# Designing a nanobody against a histidine kinase domain

The target was a signal transduction histidine kinase dimerisation/phosphoacceptor domain-containing protein from Acidobacteriota.

Target sequence: MTSSLAARPGVCRGNLDEQGSRVPADATDLTALFHRLNNQLGVILAHAELLQVRAGDEQSRSRASEVVRGALDALTTTREIREQWEGSRPSKE

Starting nanobody, numbered sequentially along the chain: QVQLVESGGGLVQAGGSLRLSCAASGRTFSNSLLGWFRQAPGKEREFVAVVWRSDSDGDYAHSVKGRFTISRDNAKNTVYLQMNSLKPEDTAVYYCAVFVILSSGSPKSYWGQGTQVTVSS

All structures and binding outcomes described here were predicted by computation, and none came from an assay.

## The three CDR loops

Trial 1 applied L33N, D57Q, D59Q and F99M to the starting nanobody, and the variant scored below it. The edits touched all three CDRs, removing two negative charges and replacing a leucine and an aromatic ring. Neither design could be placed reliably on the target, so contacts offered no explanation. The starting nanobody remained the template, the best design so far and the basis for the next trial.

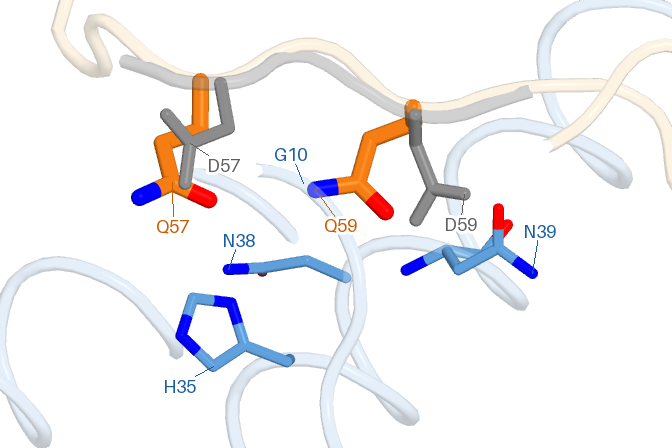
D57Q and D59Q with target H35, N38 and N39, the old binder overlaid on the new pose; in close-ups, old side chains are gray, new ones orange and target residues blue. Here and below, any dashes link polar atoms that lie close in one sampled model; the text counts only contacts that most of the models share.

In trial 2, S103R left predicted binding essentially unchanged. A small polar side chain in CDR3 became long and positively charged, but the binder's position stayed uncertain and the edit was not kept.

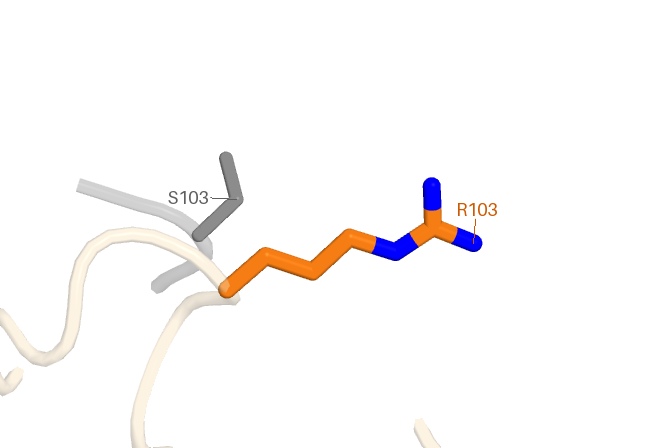
S103R, with no target residue near enough to be drawn.

Trial 3 paired D57Q with G58R and was predicted to diminish binding. Together the edits made CDR2 more positive and removed a glycine, whose backbone can take shapes that other residues find costly. Without a dependable model of the complex, neither effect could be tied to the result.

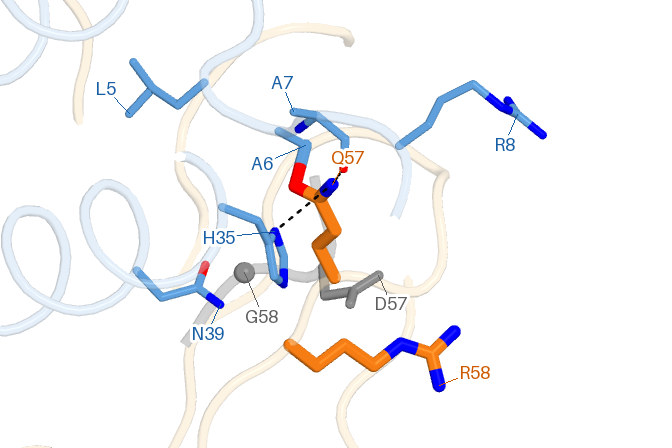
D57Q and G58R with target residues including R8, H35 and N39.

D55N and S109R, in trial 4, were expected to hurt. This pair also shifted the binder toward positive charge, by neutralizing an aspartate in CDR2 and adding an arginine in CDR3. Again no trustworthy contacts emerged.

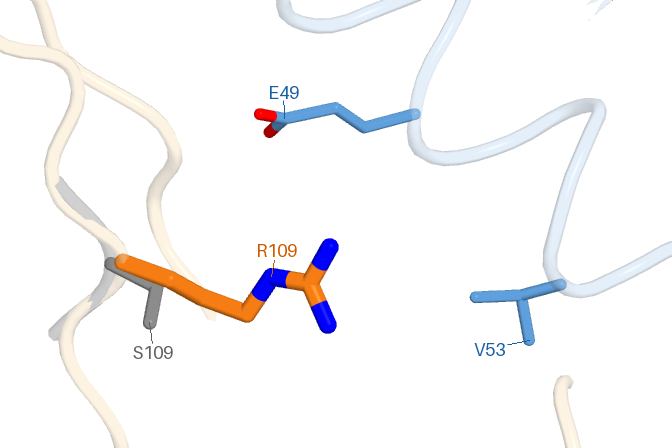
S109R with target E49 and V53, the old binder overlaid on the new pose.

Trial 5 combined D55Y, G58Y, V100R and S109D, and it underperformed the template in silico. CDR2 gained two bulky aromatic rings and CDR3 a pair of opposite charges. The binding mode remained unresolved, and no single edit could be blamed.

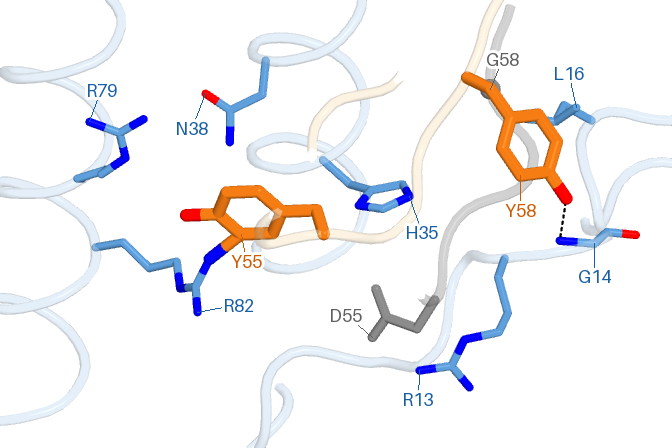
D55Y and G58Y with target residues including H35, N38, R79 and R82, the old binder overlaid on the new pose.

With D59L alone, the trial 6 variant was predicted to bind more weakly. Leucine is close to aspartate in size but has no charge and no side-chain hydrogen bonds. This CDR2 position may have preferred a polar group, although the models were too uncertain to show why.

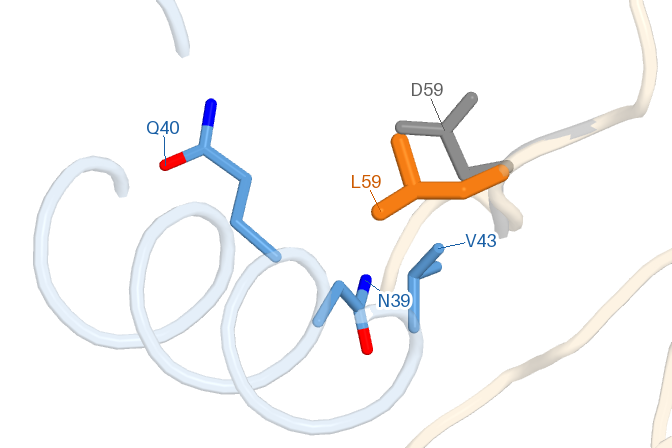
D59L with target N39, Q40 and V43, the old binder overlaid on the new pose.

Trial 7 made the single edit F99L and scored below the template. The CDR3 side chain stayed hydrophobic but lost its broad, flat ring. That suggested a role for size or aromatic shape, though there were no reliable contacts to confirm it.

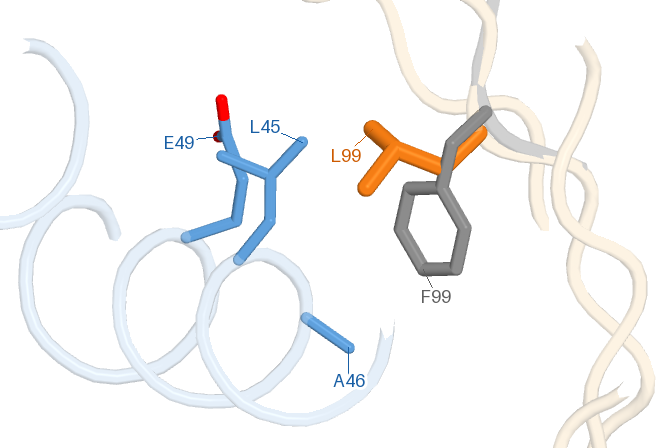
F99L with target L45, A46 and E49, the old binder overlaid on the new pose.

The four edits of trial 8, N31H, V50A, F99H and G105D, were together predicted to diminish binding. They put a histidine in CDR1, trimmed a hydrophobic side chain in CDR2 and made CDR3 more polar. The complex was still poorly defined, and the starting nanobody stayed the template.

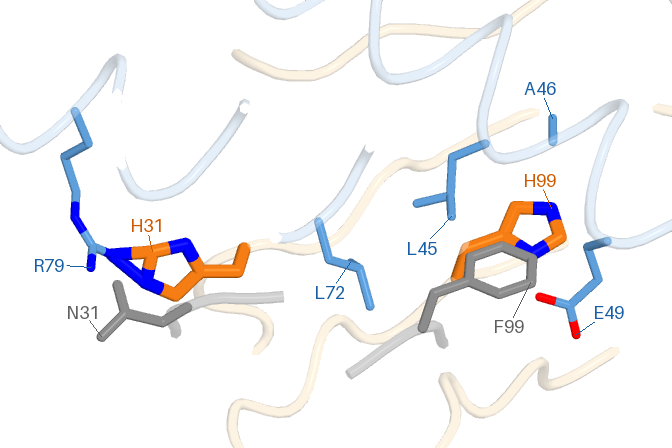
F99H and N31H with target L45, A46, E49, L72 and R79.

Trial 9 introduced F29P, D57E, I101F and S103R, a combination predicted to boost binding. For the first time, the binder settled into a credible position on the target's helices. Its F101 lay against target L45 and L72, a hydrophobic surface well suited to a phenyl ring, and the backbone of its E57 formed a hydrogen bond with target N39. Binder P29 made no consistent contact, while R103 sat near target R79, a potentially repulsive pairing.

F101 was a plausible source of the gain, and S103R had done little alone in trial 2, but the credit could not be assigned to any one edit. All four were carried into the new template.

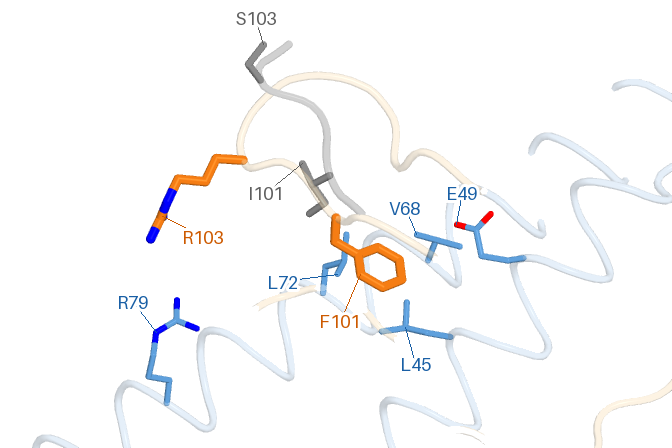
I101F and S103R with target L45, E49, V68, L72 and R79, the old binder overlaid on the new pose.

## The helical face around target G42 and L45

In trial 10, W52H, D55T, F99N and P107V gave a variant predicted to bind far more weakly. In the template, binder W52 had covered target N38, G42, L45 and L75 and formed a hydrogen bond to the backbone of N38. Binder D55 had rested against target H35 and hydrogen-bonded to it, F99 had lain over target A46 and E49, and P107 had met target V68.

After the edits, the binder could no longer be placed with confidence. Replacing two large aromatic side chains with smaller polar ones probably removed much of the buried surface, but all four changes remained suspects.

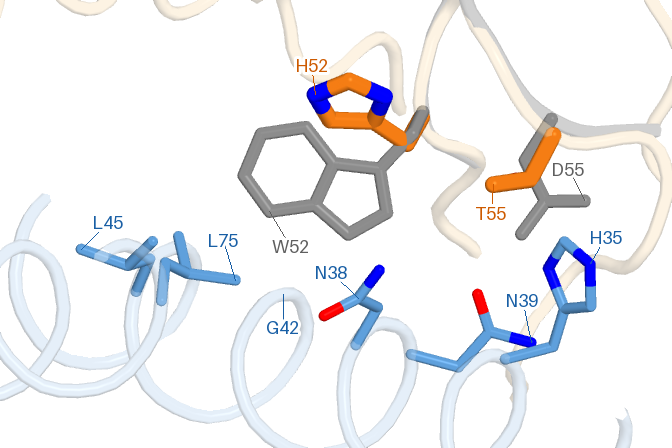
W52H and D55T with target H35, N38, G42, L45 and L75, the variant overlaid on the earlier design's pose.

Trial 11 tested L33Y with F101M, and the pair was expected to hurt. Binder L33 had sat against target G42, and F101 against target L45 and L72; the variant had no well-defined binding mode. Glycine lets a partner come very close to a helix, so tyrosine may have been too large for that spot. Methionine, though hydrophobic, may also have been a poor substitute for a rigid ring.

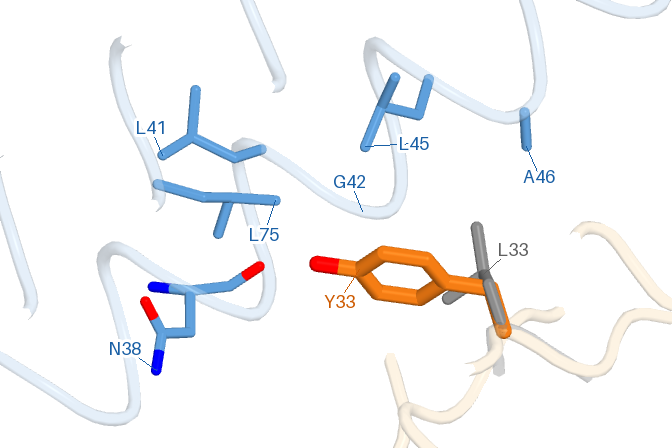
L33Y with target residues including G42, L45 and A46, the variant overlaid on the earlier design's pose.

L33Q and R103Y, in trial 12, scored far below the template. Removing the binder's arginine eliminated the positive charge near target R79, yet the modelled complex became unreliable. A polar glutamine may have been ill suited to the close, nonpolar contact that leucine had made with target G42. The tyrosine could also have contributed.

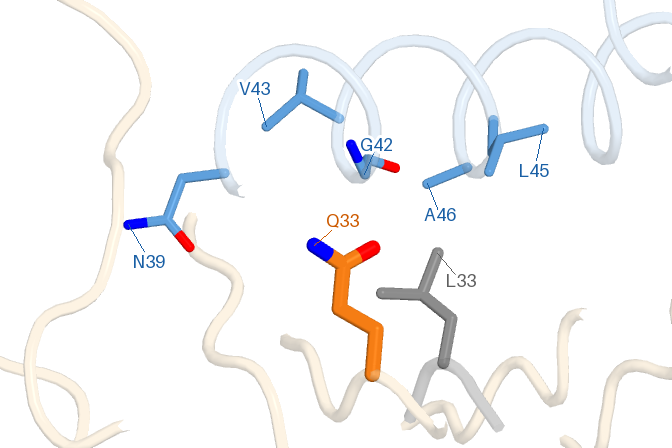
L33Q with target N39, G42, V43, L45 and A46.

## CDR3 and the surface around target E49 and V68

Trial 13 made one edit, P107T, which was predicted to boost binding greatly. The binder's proline had touched target V68. Threonine instead nestled against target E49 and formed a hydrogen bond with it. Unlike proline, threonine has both a hydroxyl and a backbone NH to donate, which suits a neighboring carboxylate.

Other CDR3 contacts appeared too. Binder F101 now reached target V68, and the backbones of binder S104 and G105 hydrogen-bonded to target R69 and S65, respectively. Removing proline's constraint probably let the whole loop fit the helices more closely. This variant became the template.

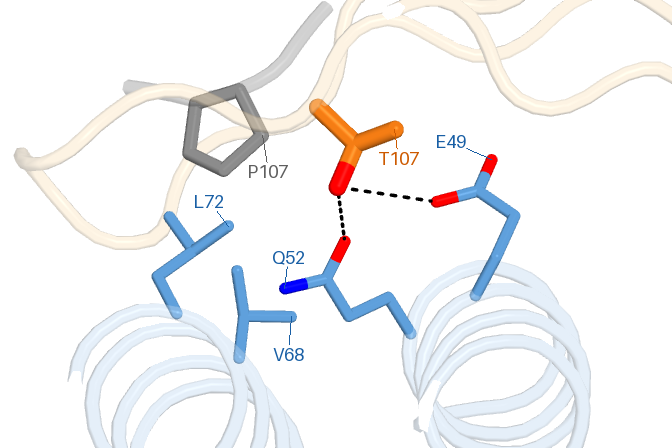
P107T with target E49, Q52, V68 and L72.

Trial 14, with D59T and F101H, underperformed the template by a wide margin in silico. Binder D59 had touched target N39 and V43, whereas threonine kept only V43. Binder F101 had spanned target L45, V68 and L72, whereas histidine kept only L72, consistent with a smaller, polar ring fitting that hydrophobic patch poorly.

The binder also shifted, losing the hydrogen bond from its G105 to target S65 and the packing of its T107 against target E49. New contacts, from binder R45 to target L50 and from binder E57 to target H35, evidently did not compensate.

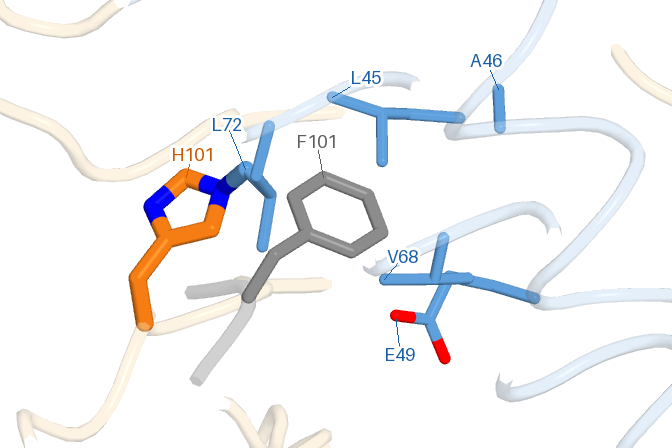
F101H with target L45, A46, E49, V68 and L72.

## The central contacts and their flanking loops

W52Y and L102F, the edits of trial 15, were predicted to diminish binding sharply. Binder Y52 kept the contact with target G42 but lost the tryptophan's contacts with N38, L45 and L75, including the hydrogen bond. At binder position 102, phenylalanine only grazed target V68 and L72, as leucine had. The loss of the broad indole ring and its NH donor was therefore the likelier cause, although the edits were not separated.

In the framework, binder E44 lost its packing against target R54, and binder F47 lost its contact with target A46. Binder L33 gained a contact with A46, and R103 formed a salt bridge with target D73, but neither rescued the variant.

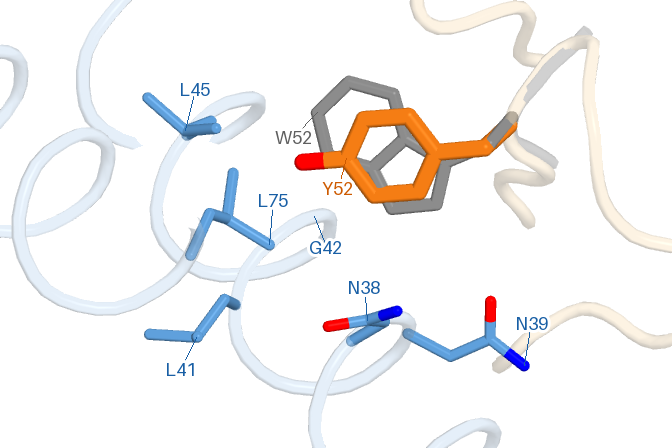
W52Y with target N38, N39, L41, G42, L45 and L75.

Trial 16 joined L33T to V50I and was expected to hurt badly. Binder L33 and V50 had rested on the adjacent target residues G42 and V43, and the variant lost any dependable placement. Threonine shortened one side chain and made it polar, while isoleucine enlarged the other, so either might have spoiled a snug fit. Tyrosine, glutamine and threonine had now each accompanied the loss of a defined complex at position 33, though always alongside another edit.

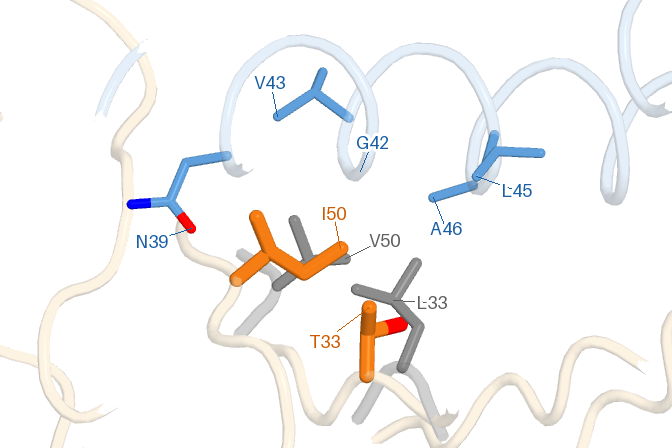
V50I and L33T with target N39, G42, V43, L45 and A46.

In trial 17, T28I and S32A outperformed the template in silico. Both edits replaced a hydroxyl-bearing CDR1 residue with a nonpolar one. Neither position touched the target consistently before or after, so contacts did not explain the gain, and an effect on loop shape was only a possibility. Both edits were carried into the new template.

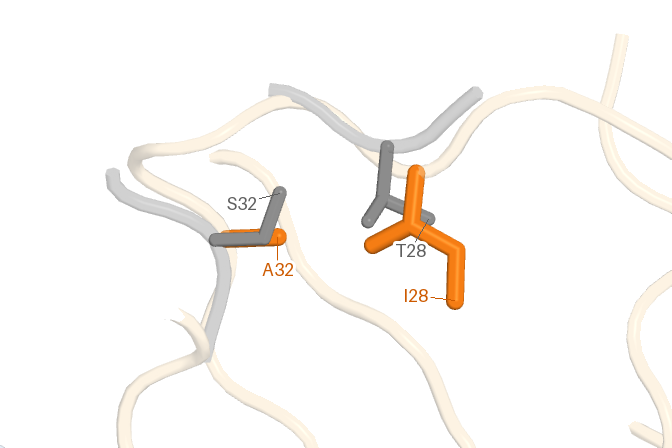
T28I and S32A, with no target residue near enough to be drawn.

## The tip of CDR3

With S104W, the trial 18 variant was predicted to bind more weakly. The backbone of binder S104 had hydrogen-bonded to target R69, but tryptophan found no lasting partner. Binder F101 also lost target V68, and G105 lost its hydrogen bond to target S65, while framework R45 gained a contact with target L50. The bulky side chain seemed to have disturbed a loop that engaged the target here through its backbone.

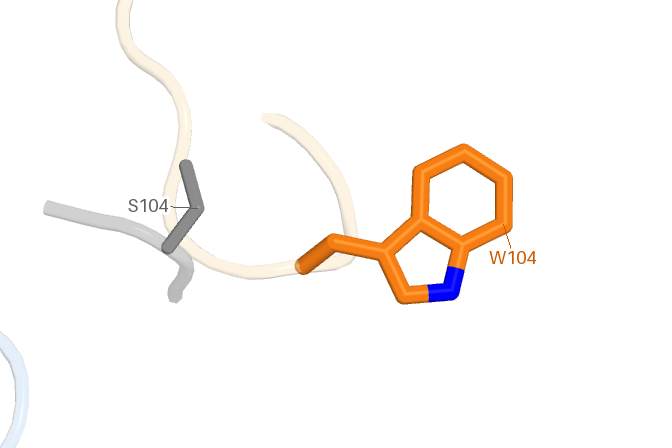
S104W, the old binder overlaid on the new pose, with no target residue near enough to be drawn.

Trial 19 tested L102P, which scored far below the template. Binder L102 had only brushed target V68 and L72, and proline made no persistent contact. As in trial 18, the F101 contact with target V68 and the G105 bond to target S65 disappeared, while binder R45 met target L50. Such a large effect at a lightly engaged position suggested that proline had distorted the CDR3 backbone.

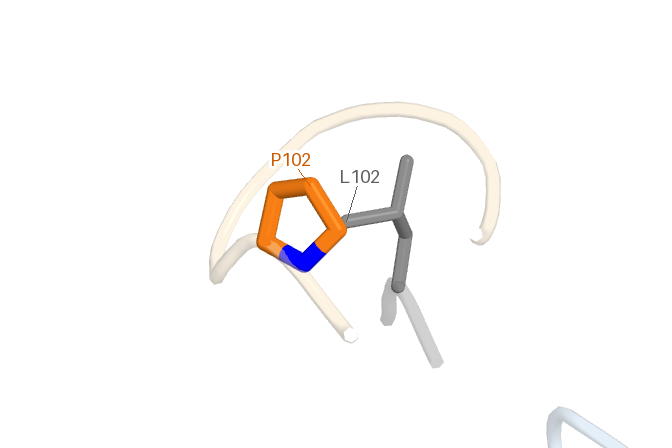
L102P, the old binder overlaid on the new pose, with no target residue near enough to be drawn.

## The whole interface

The best design overall came from trial 17. It carried T28I, F29P, S32A, D57E, I101F, S103R and P107T, had a confidently modelled interface and was predicted to bind far more tightly than the starting nanobody.

Final sequence: QVQLVESGGGLVQAGGSLRLSCAASGRIPSNALLGWFRQAPGKEREFVAVVWRSDSEGDYAHSVKGRFTISRDNAKNTVYLQMNSLKPEDTAVYYCAVFVFLRSGSTKSYWGQGTQVTVSS

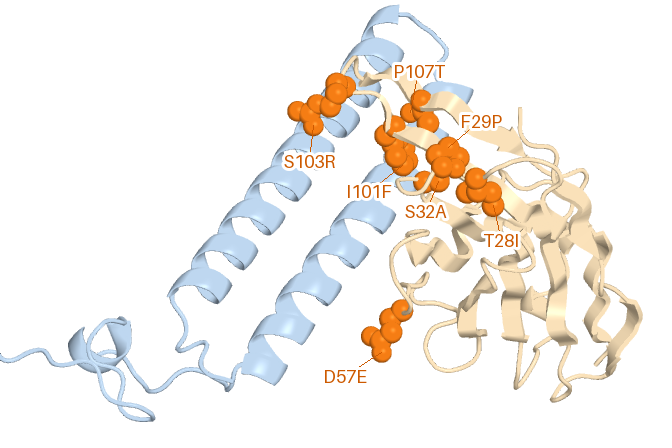
The whole final complex, with the target pale blue, the binder pale orange and side chains that differ from the start as orange spheres.

The predictions favored a hydrophobic center built on two large aromatic side chains. Binder W52 covered target N38, G42, L45 and L75 and supplied a hydrogen bond, while F101 spanned target L45, V68 and L72. Beside them, medium-sized aliphatic residues, binder L33 and V50, fitted target G42 and V43. The framework extended this surface, with F37 against target A46 and L50 and F47 against target V43 and H47, although neither was varied.

Around that center, the predictions favored matched polar partners. Target E49 took hydrogen bonds from binder T107 and S109 and lay against F99, where phenylalanine scored above leucine. The hydroxyl-bearing T107 gave the clearest gain from a single edit. In CDR2, D55 hydrogen-bonded to target H35, the E57 backbone bonded to target N39, and D59 touched target N39 and V43. Framework E44 formed a salt bridge with target R54.

The predictions also favored a CDR3 able to offer its backbone, from S104 to target R69 and from G105 to target Q52 and S65. They argued against proline at binder positions 102 and 107, tryptophan at 104 and leucine at 59. With less certainty, because those edits came in groups, they also argued against smaller or more polar replacements for W52 and F101, and against disturbing the close fit of L33 and V50.